Designing a nanobody against an Elizabethkingia GIY-YIG protein

A leucine at the end of a helix, offering both an oily side chain and a backbone available for hydrogen bonding, marks this site on a GIY-YIG domain-containing protein from Elizabethkingia. The binder is a 125-residue nanobody whose loops, CDR1, CDR2 and CDR3, reach across that helix and the neighboring strands. However plausible, all structures and outcomes here are computed, not measured.

Target sequence: MKLVSGIYIFYCSVTKDVFIDASVIVRQKIKHHIRMLKAGAHSNKELQDLYNTYGAATIHFEIVDRSEEQFHAEKLKEIQEELKAKKL

Starting nanobody: QVQLQESGGGLVQAGGSLRLSCTTSGFTDNSYAISWFRQAPGEEREFVGAIGMINGGTDYADSVEGRFTISRDNAKNTFYLQMNSLKTEDTAVYYCARKGYGTKGKRDPNAYDVWGQGTQVTVSS

A model of the two together, with the target as the first chain:
């Protein structure tokens, strides 16, 4: 699996709530979040509640920026403000 | 290759309505915002409105608020600018443009990396 570094989001297509994080291993983090949501054990209670309430088909993810770790803090802040996103 | 193409421009009387289309191709994800800009002869490009692909949030210039509406048709990879209550000062070439997230604000044309070729809107009195 090719490593991707950057900023990624999860969002609910029903409520338009957006959750954001940065990682140097974005694809692995996304896979982990999906696994935890399916298990009912995700640490972000709000995201877990949306998943349970509206169903898996309404929860989507995107990689919204590809940048090296040194830029993550700056990019995360800017994109979080732009999307009005919550921390994952 | 990402491309944008406007259509729907033309001649319309003041007080009338017109709908512009922006057809997108080569987009591989939703990590962008789409905006409409316009440019009258001898003037700089002016922000009209924007829509974010992720949360559907919209933003409009004060001069068009309440008269213009941006919408999206996911089935056709198309964005629309519905222009109502048109005024002669709305006469311009209208452009659609795309920006990625984490760049300058939605209203700055320098934040946009892909532009359409423009479509002329002429509003007669």
């Amino acid at each position: 699996m090719k490593l991707v570094s950057g900023i990624y989001i999860f969002y609910c297509s029903v409520t338009k709530d957006v959750f954001i994080d940065a990682s140097v291993i974005v694809r692995q983090k996304i896979k982990h979040h999906i696994r935890m949501l399916k298990a009912g054990a995700h640490s972000n209670k709000e995201l877990q509640d949306l998943y349970n309430t509206y169903g898996a088909a309404t929860i989507h993810f995107e990689i919204v920026d590809r940048s090296e770790e040194q830029f993550h803090a700056e990019k995360l802040k800017e994109i979080q403000e732009e999307l009005k996103a919550k921390k994952l | 290759q990402v491309q944008l193409q406007e259509s729907g421009g033309g001649l319309v009387q003041a007080g009338g309505s017109l709908r512009l289309s922006c057809t997108t191709s080569g987009f591989t994800d939703n990590s962008y915002a789409i905006s409409w800009f316009r440019q009258a002869p001898g003037e700089e490009r002016e922000f009209v409105g924007a829509i974010g692909m992720i949360n559907g949030g919209t933003d409009y210039a004060d001069s068009v608020e309440g008269r213009f509406t941006i919408s999206r048709d996911n089935a056709k990879n198309t964005f629309y600018l519905q222009m109502n209550s048109l005024k002669t000062e709305d006469t311009a070439v209208y452009y659609c443009a795309r920006k990625g997230y984490g760049t300058k604000g939605k209203r700055d044309p320098n934040a946009y990396d892909v532009w359409g070729q423009g479509t002329q809107v002429t509003v007669s009195s």

Numbering runs sequentially along each chain rather than by an antibody scheme. Each step changes the binder, starting from the best design so far, and is judged against that design.

1. Does Asn30Arg help or hurt? It is predicted to hurt. In CDR1, Asn30 makes a backbone hydrogen bond to target Glu62. Arginine might seem a natural partner for that acid, but the variant has no reliable placement on the target, so the cause is unclear. Asn30 stays.

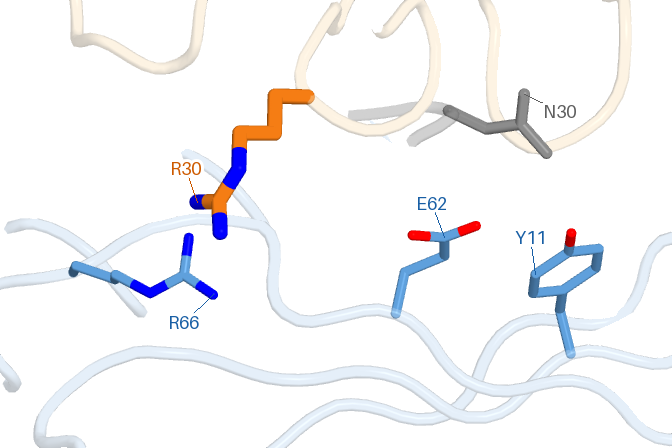
Asn30Arg overlaid on the earlier pose, with the old side chain gray, the new one orange, and target Tyr11, Glu62 and Arg66 blue. The close-ups each come from a single predicted structure, whose polar contacts are dashed; only those that persist from model to model count as bonds in the text.

2. Would Gly52Thr compromise the binder's hold? Unlikely; the modelled hold tightens, and the change is kept. Neither residue at this CDR2 position touches the target steadily, suggesting an indirect effect, perhaps a stiffer loop. Elsewhere, binder Asn55 now meets target Lys16, and binder Tyr101 hydrogen-bonds to target Glu62, which no longer sits near the like charge of binder Asp29.

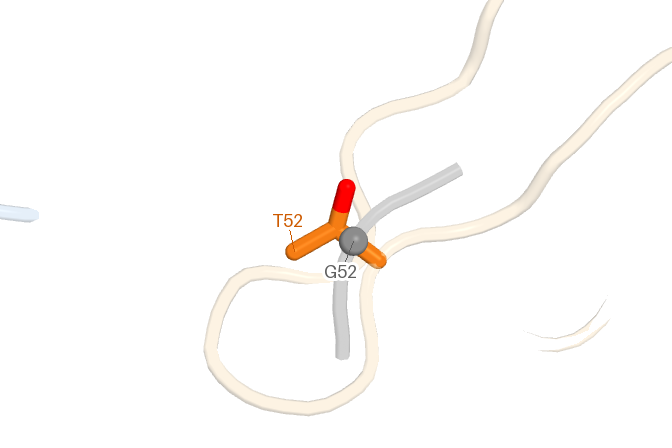
Gly52Thr, with no target residue close enough to draw.

3. Would Gly102Asp tighten or loosen the grip? Loosen it greatly, by prediction. Gly102 in CDR3 makes a backbone hydrogen bond to target Glu82, while the variant finds no dependable pose. An added acid may be repelled by that glutamate, or may lack room. Glycine stays.

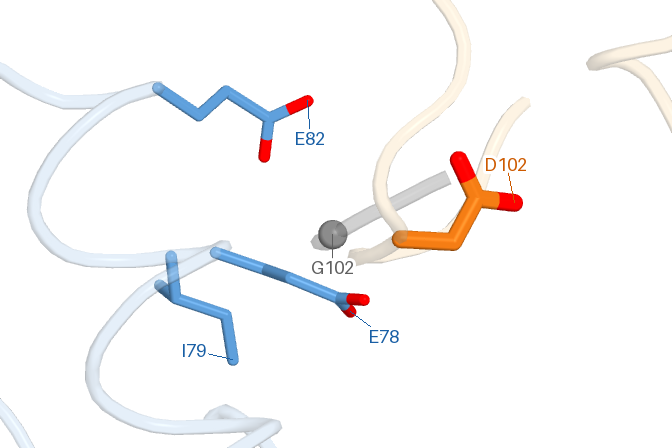
Gly102Asp overlaid on the earlier pose, beside target Glu78, Ile79 and Glu82.

4. How does binding shift, if at all, with Tyr101Ser? Predicted binding shifts sharply downward. Tyr101 in CDR3 lies against target Val64, Ile79 and Leu83 and hydrogen-bonds to Glu62. Serine is probably too small and polar to cover that oily patch, and no convincing complex emerges. The change is dropped.

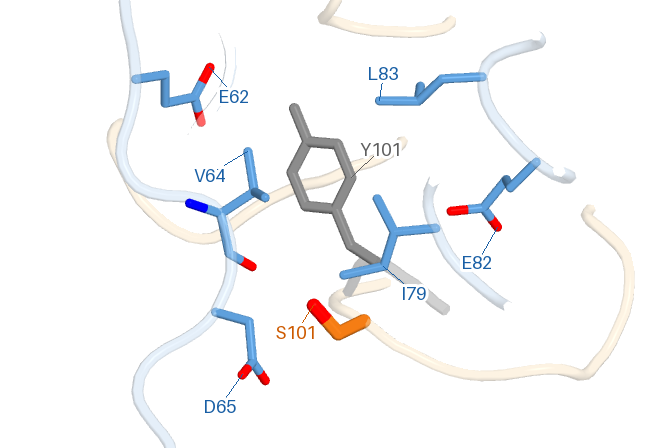
Tyr101Ser overlaid on the earlier pose, beside target Glu62, Val64, Ile79 and Leu83.

5. Do Gly57Tyr and Gly100Arg together help or hurt? They help greatly in the prediction, and both are kept. Neither glycine has a steady contact, whereas Tyr57 in CDR2 rests on target Lys84 and Arg100 in CDR3 grazes target Val64. The pose shifts: binder Ser31 and Thr52 meet target Val64 and Leu83 respectively, and binder Asp29 returns near target Glu62. Binder Tyr32 leaves target Glu82 and Leu83, and binder Tyr101 loses its hydrogen bond. The credit cannot be divided from this step alone.

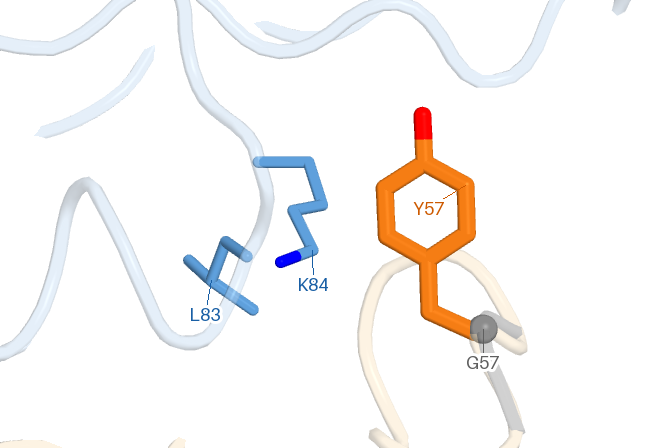
Gly57Tyr beside target Leu83 and Lys84, with the old binder overlaid on the new pose.

6. Would Ile54Thr with Tyr101Ile compromise the hold? Yes, the computed hold weakens, and neither is kept. Ile54 in CDR2 sits against target Ile9 and Tyr11, while threonine only brushes these, Glu62 and Leu83. Ile101 keeps tyrosine's contacts with target Val64, Glu82 and Leu83 but misses Ile79. Either loss of nonpolar contact could be responsible.

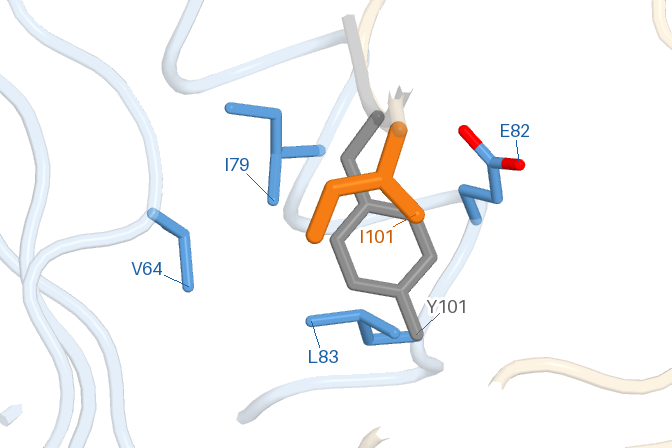
Tyr101Ile beside target Val64, Ile79, Glu82 and Leu83.

7. Would Gly102Ala tighten or loosen the grip? Tighten it, as modelled, so alanine carries forward. The backbone hydrogen bond to target Glu82 gives way to contact with target Lys75 and Ile79, suggesting that a methyl group fills a small gap. Binder Asn30 also gains a hydrogen bond to target Glu62, while binder Tyr101 leaves target Val64.

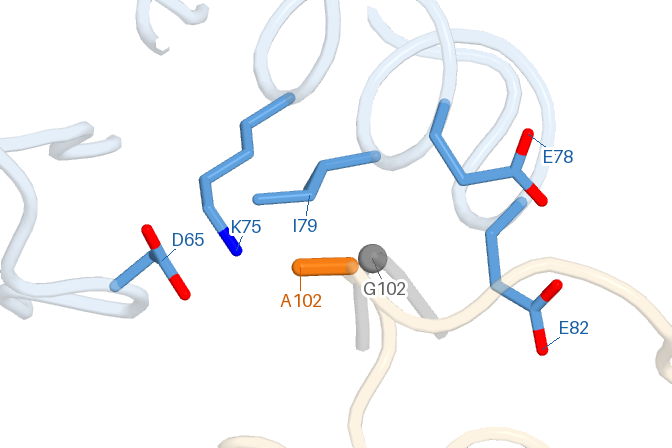
Gly102Ala beside target Lys75, Ile79 and Glu82.

8. Which way, if any, does binding move with Tyr101His? Far downward, in the prediction. Tyrosine covers target Ile79, Glu82 and Leu83, but histidine yields no trustworthy pose and is set aside. A ring alone seems insufficient, and this one may be too polar.

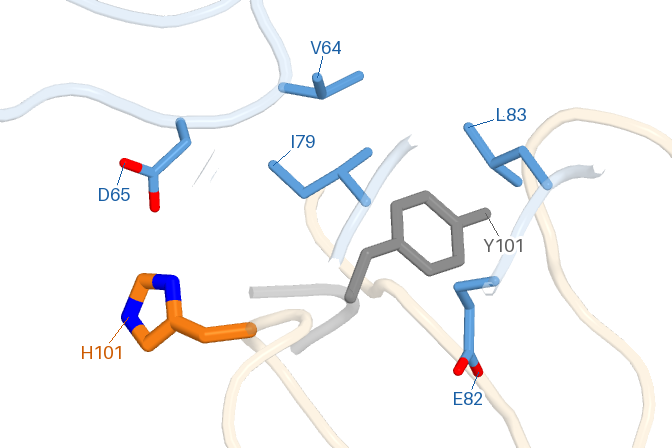
Tyr101His overlaid on the earlier pose, beside target Ile79, Glu82 and Leu83.

9. Does Asn55Met help or hurt? It is expected to hurt badly. Asn55 in CDR2 touches target Lys16 and Val18 and hydrogen-bonds to the backbone of Leu83. Methionine is longer and lacks the amide for that bond, which may explain why the variant cannot be placed with confidence. Asparagine stays.

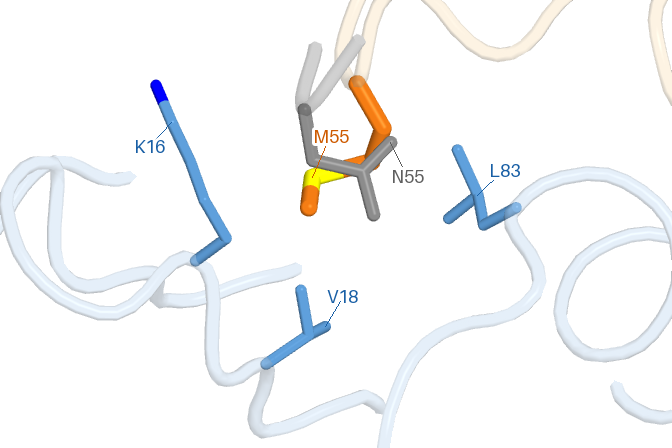
Asn55Met beside target Lys16, Val18 and Leu83.

10. Would Ala102Arg compromise the hold? Yes, severely, by prediction, so alanine stays. Arginine retains contact with target Ile79 and forms a salt bridge with Asp65, but brings positive charge near target Lys75, where alanine simply nestles. In CDR1, Asp29 and Asn30 lose contact with target Glu62, and Ser31 with target Val64. Repulsion and bulk apparently outweigh the new bridge.

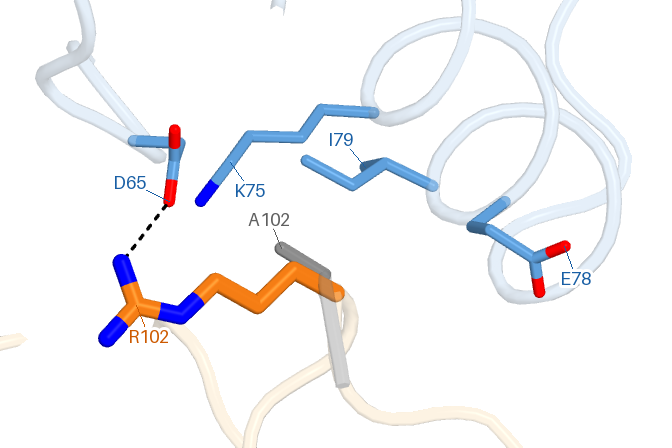
Ala102Arg beside target Asp65, Lys75 and Ile79.

11. Would Tyr57Ala tighten or loosen the grip? The predicted grip becomes far looser. Without the ring that lies on target Lys84, no reliable pose remains. This suggests that Tyr57, which is retained, matters in its own right, perhaps by covering the lysine's hydrocarbon stem.

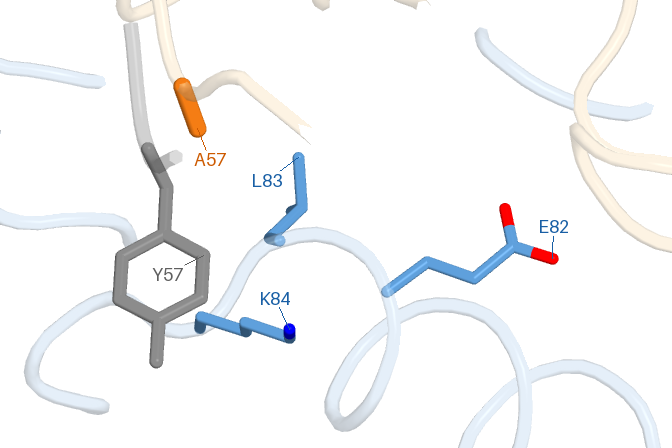
Tyr57Ala beside target Glu82, Leu83 and Lys84.

12. How does binding shift, if at all, with Ser31Val and Ala102Glu? Computed binding falls steeply, and both are dropped. Ser31 touches target Val64, and Ala102 target Lys75 and Ile79, but the variant's placement is uncertain. Either larger side chain could crowd its site.

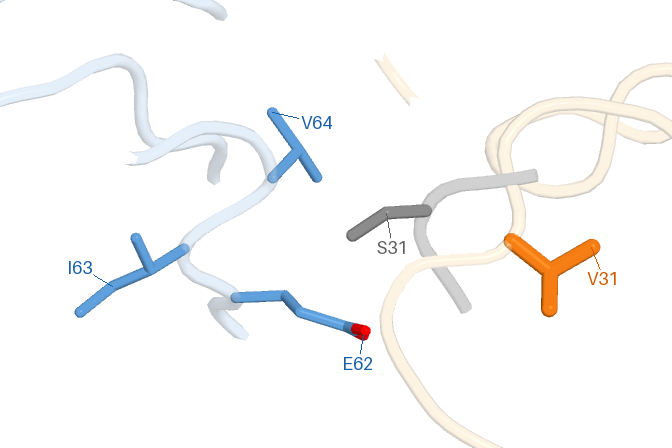
Ser31Val overlaid on the earlier pose, beside target Glu62, Ile63 and Val64.

13. Do Ser31Leu and Tyr101Thr help or hurt? They hurt predicted binding greatly, and neither is kept. No credible complex results. Leucine may not fit where serine meets target Val64, or threonine may poorly replace tyrosine on target Ile79, Glu82 and Leu83; the effects cannot be separated.

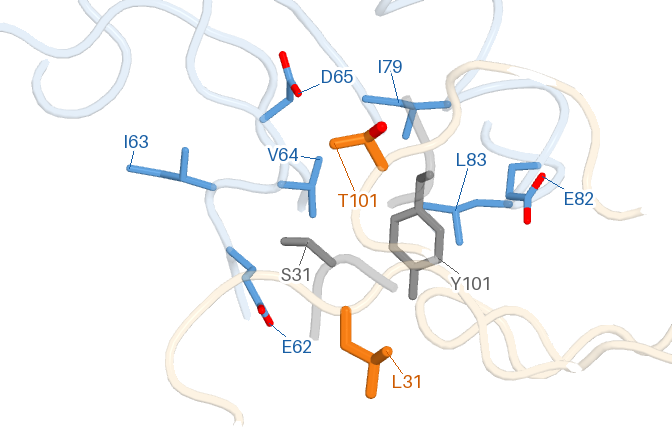
Tyr101Thr and Ser31Leu overlaid on the earlier pose, beside target Val64, Ile79, Glu82 and Leu83.

14. Would Asp29Ser compromise the hold? Yes, the modelled hold weakens, so Asp29 stays. Serine removes a like charge near target Glu62 and only skims that residue, which ought to be a relief. However, binder Asn30 loses its hydrogen bond to the same glutamate, possibly the greater cost.

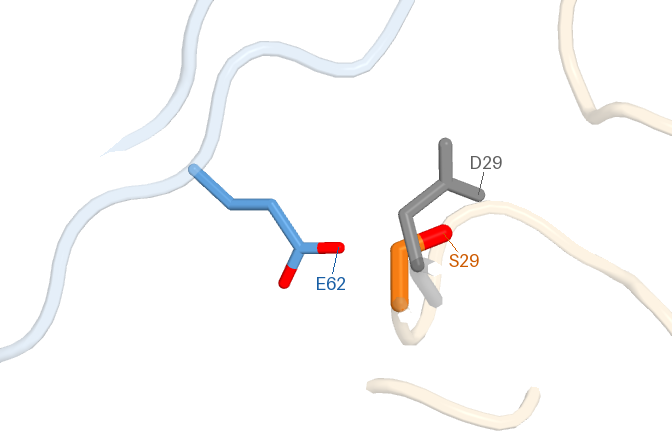
Asp29Ser beside target Glu62.

15. Would Tyr101Leu tighten or loosen the grip? Tighten it, by prediction, and leucine is kept. It preserves the contacts with target Ile79, Glu82 and Leu83, while binder Ile54 also reaches target Leu83. Given the other changes tried here, a well-fitting hydrophobic shape seems more important than an aromatic ring.

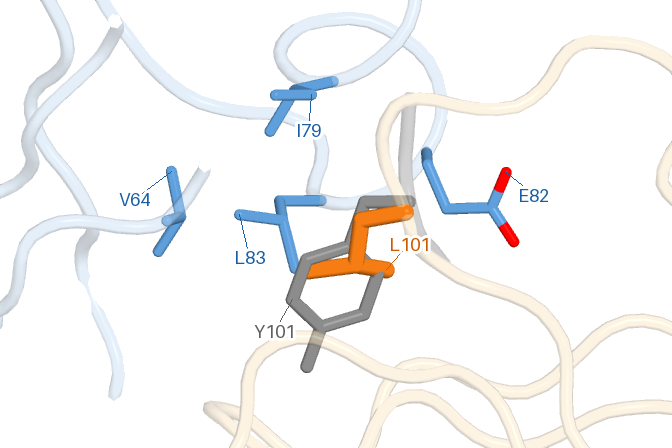
Tyr101Leu beside target Val64, Ile79, Glu82 and Leu83.

16. Which way, if any, does binding move with Asn55Trp and Ala102His? Sharply downward, as computed, and both are discarded. Asn55 touches target Val18 and bonds to the Leu83 backbone, while Ala102 fits against target Asp65, Lys75 and Ile79. The variant has no dependable pose, and either bulky ring could be the cause.

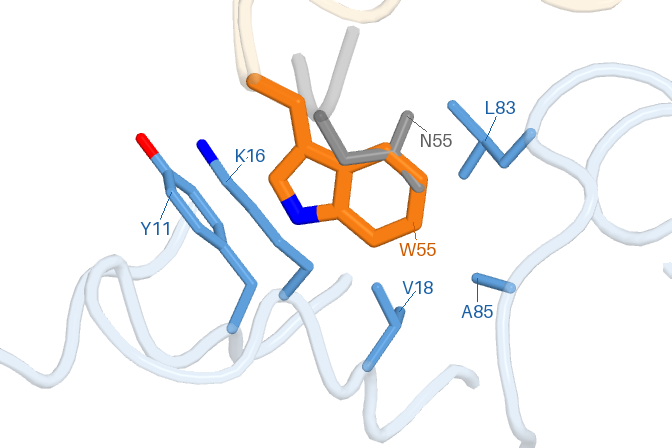
Asn55Trp beside target Tyr11, Lys16, Val18 and Leu83.

17. Does Ser31Phe help or hurt? It is predicted to hurt greatly. Serine rests against target Val64, whereas phenylalanine leaves the binder without a convincing placement. Although valine is an oily neighbor, there is probably little room beside it. Serine stays.

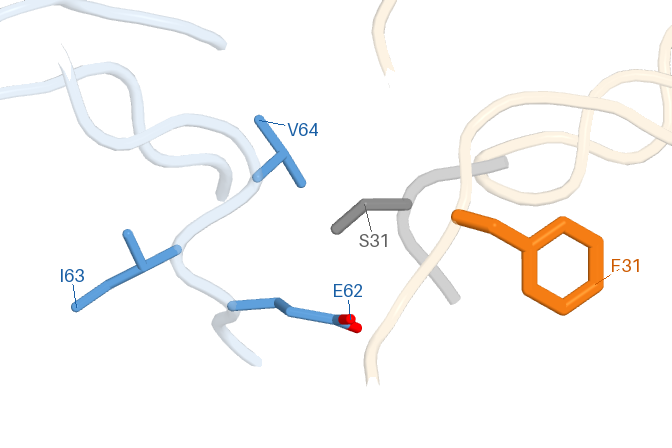
Ser31Phe overlaid on the earlier pose, beside target Glu62, Ile63 and Val64.

The best design overall comes from step 15 and carries Gly52Thr, Gly57Tyr, Gly100Arg, Tyr101Leu and Gly102Ala. It ranks far above the start, with a confidently predicted interface.

Final nanobody: QVQLQESGGGLVQAGGSLRLSCTTSGFTDNSYAISWFRQAPGEEREFVGAITMINGYTDYADSVEGRFTISRDNAKNTFYLQMNSLKTEDTAVYYCARKRLATKGKRDPNAYDVWGQGTQVTVSS

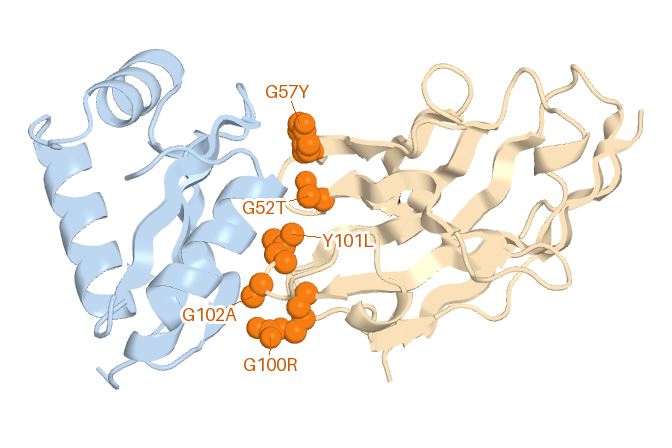
The final complex, with the target pale blue, the binder pale orange, and side chains differing from the start as orange spheres.

The predictions favor a binder that covers this target's nonpolar surface with closely fitting side chains. That means leucine at 101 against target Ile79, Glu82 and Leu83, isoleucine at 54 against target Ile9, Tyr11 and Leu83, and tyrosine at 57 on target Lys84. Compact residues suit other positions: threonine at 52 by the helix, alanine at 102 between target Lys75 and Ile79, and serine at 31 on target Val64.

Polar contacts complete the favored interface. Binder Asn55 bonds to the target's Leu83 backbone, and binder Asn30, with Asp29 retained beside it, bonds to target Glu62. Binder Lys99 and Arg100 form salt bridges with target Glu82 and Asp65 respectively, though neither is tested alone.

The predictions disfavor small or polar residues at 101, charge or bulk at 102, large side chains at 31, arginine at 30, and loss of the amide at 55 or the ring at 57. At this site, fit appears to be a better guide than charge pairing alone.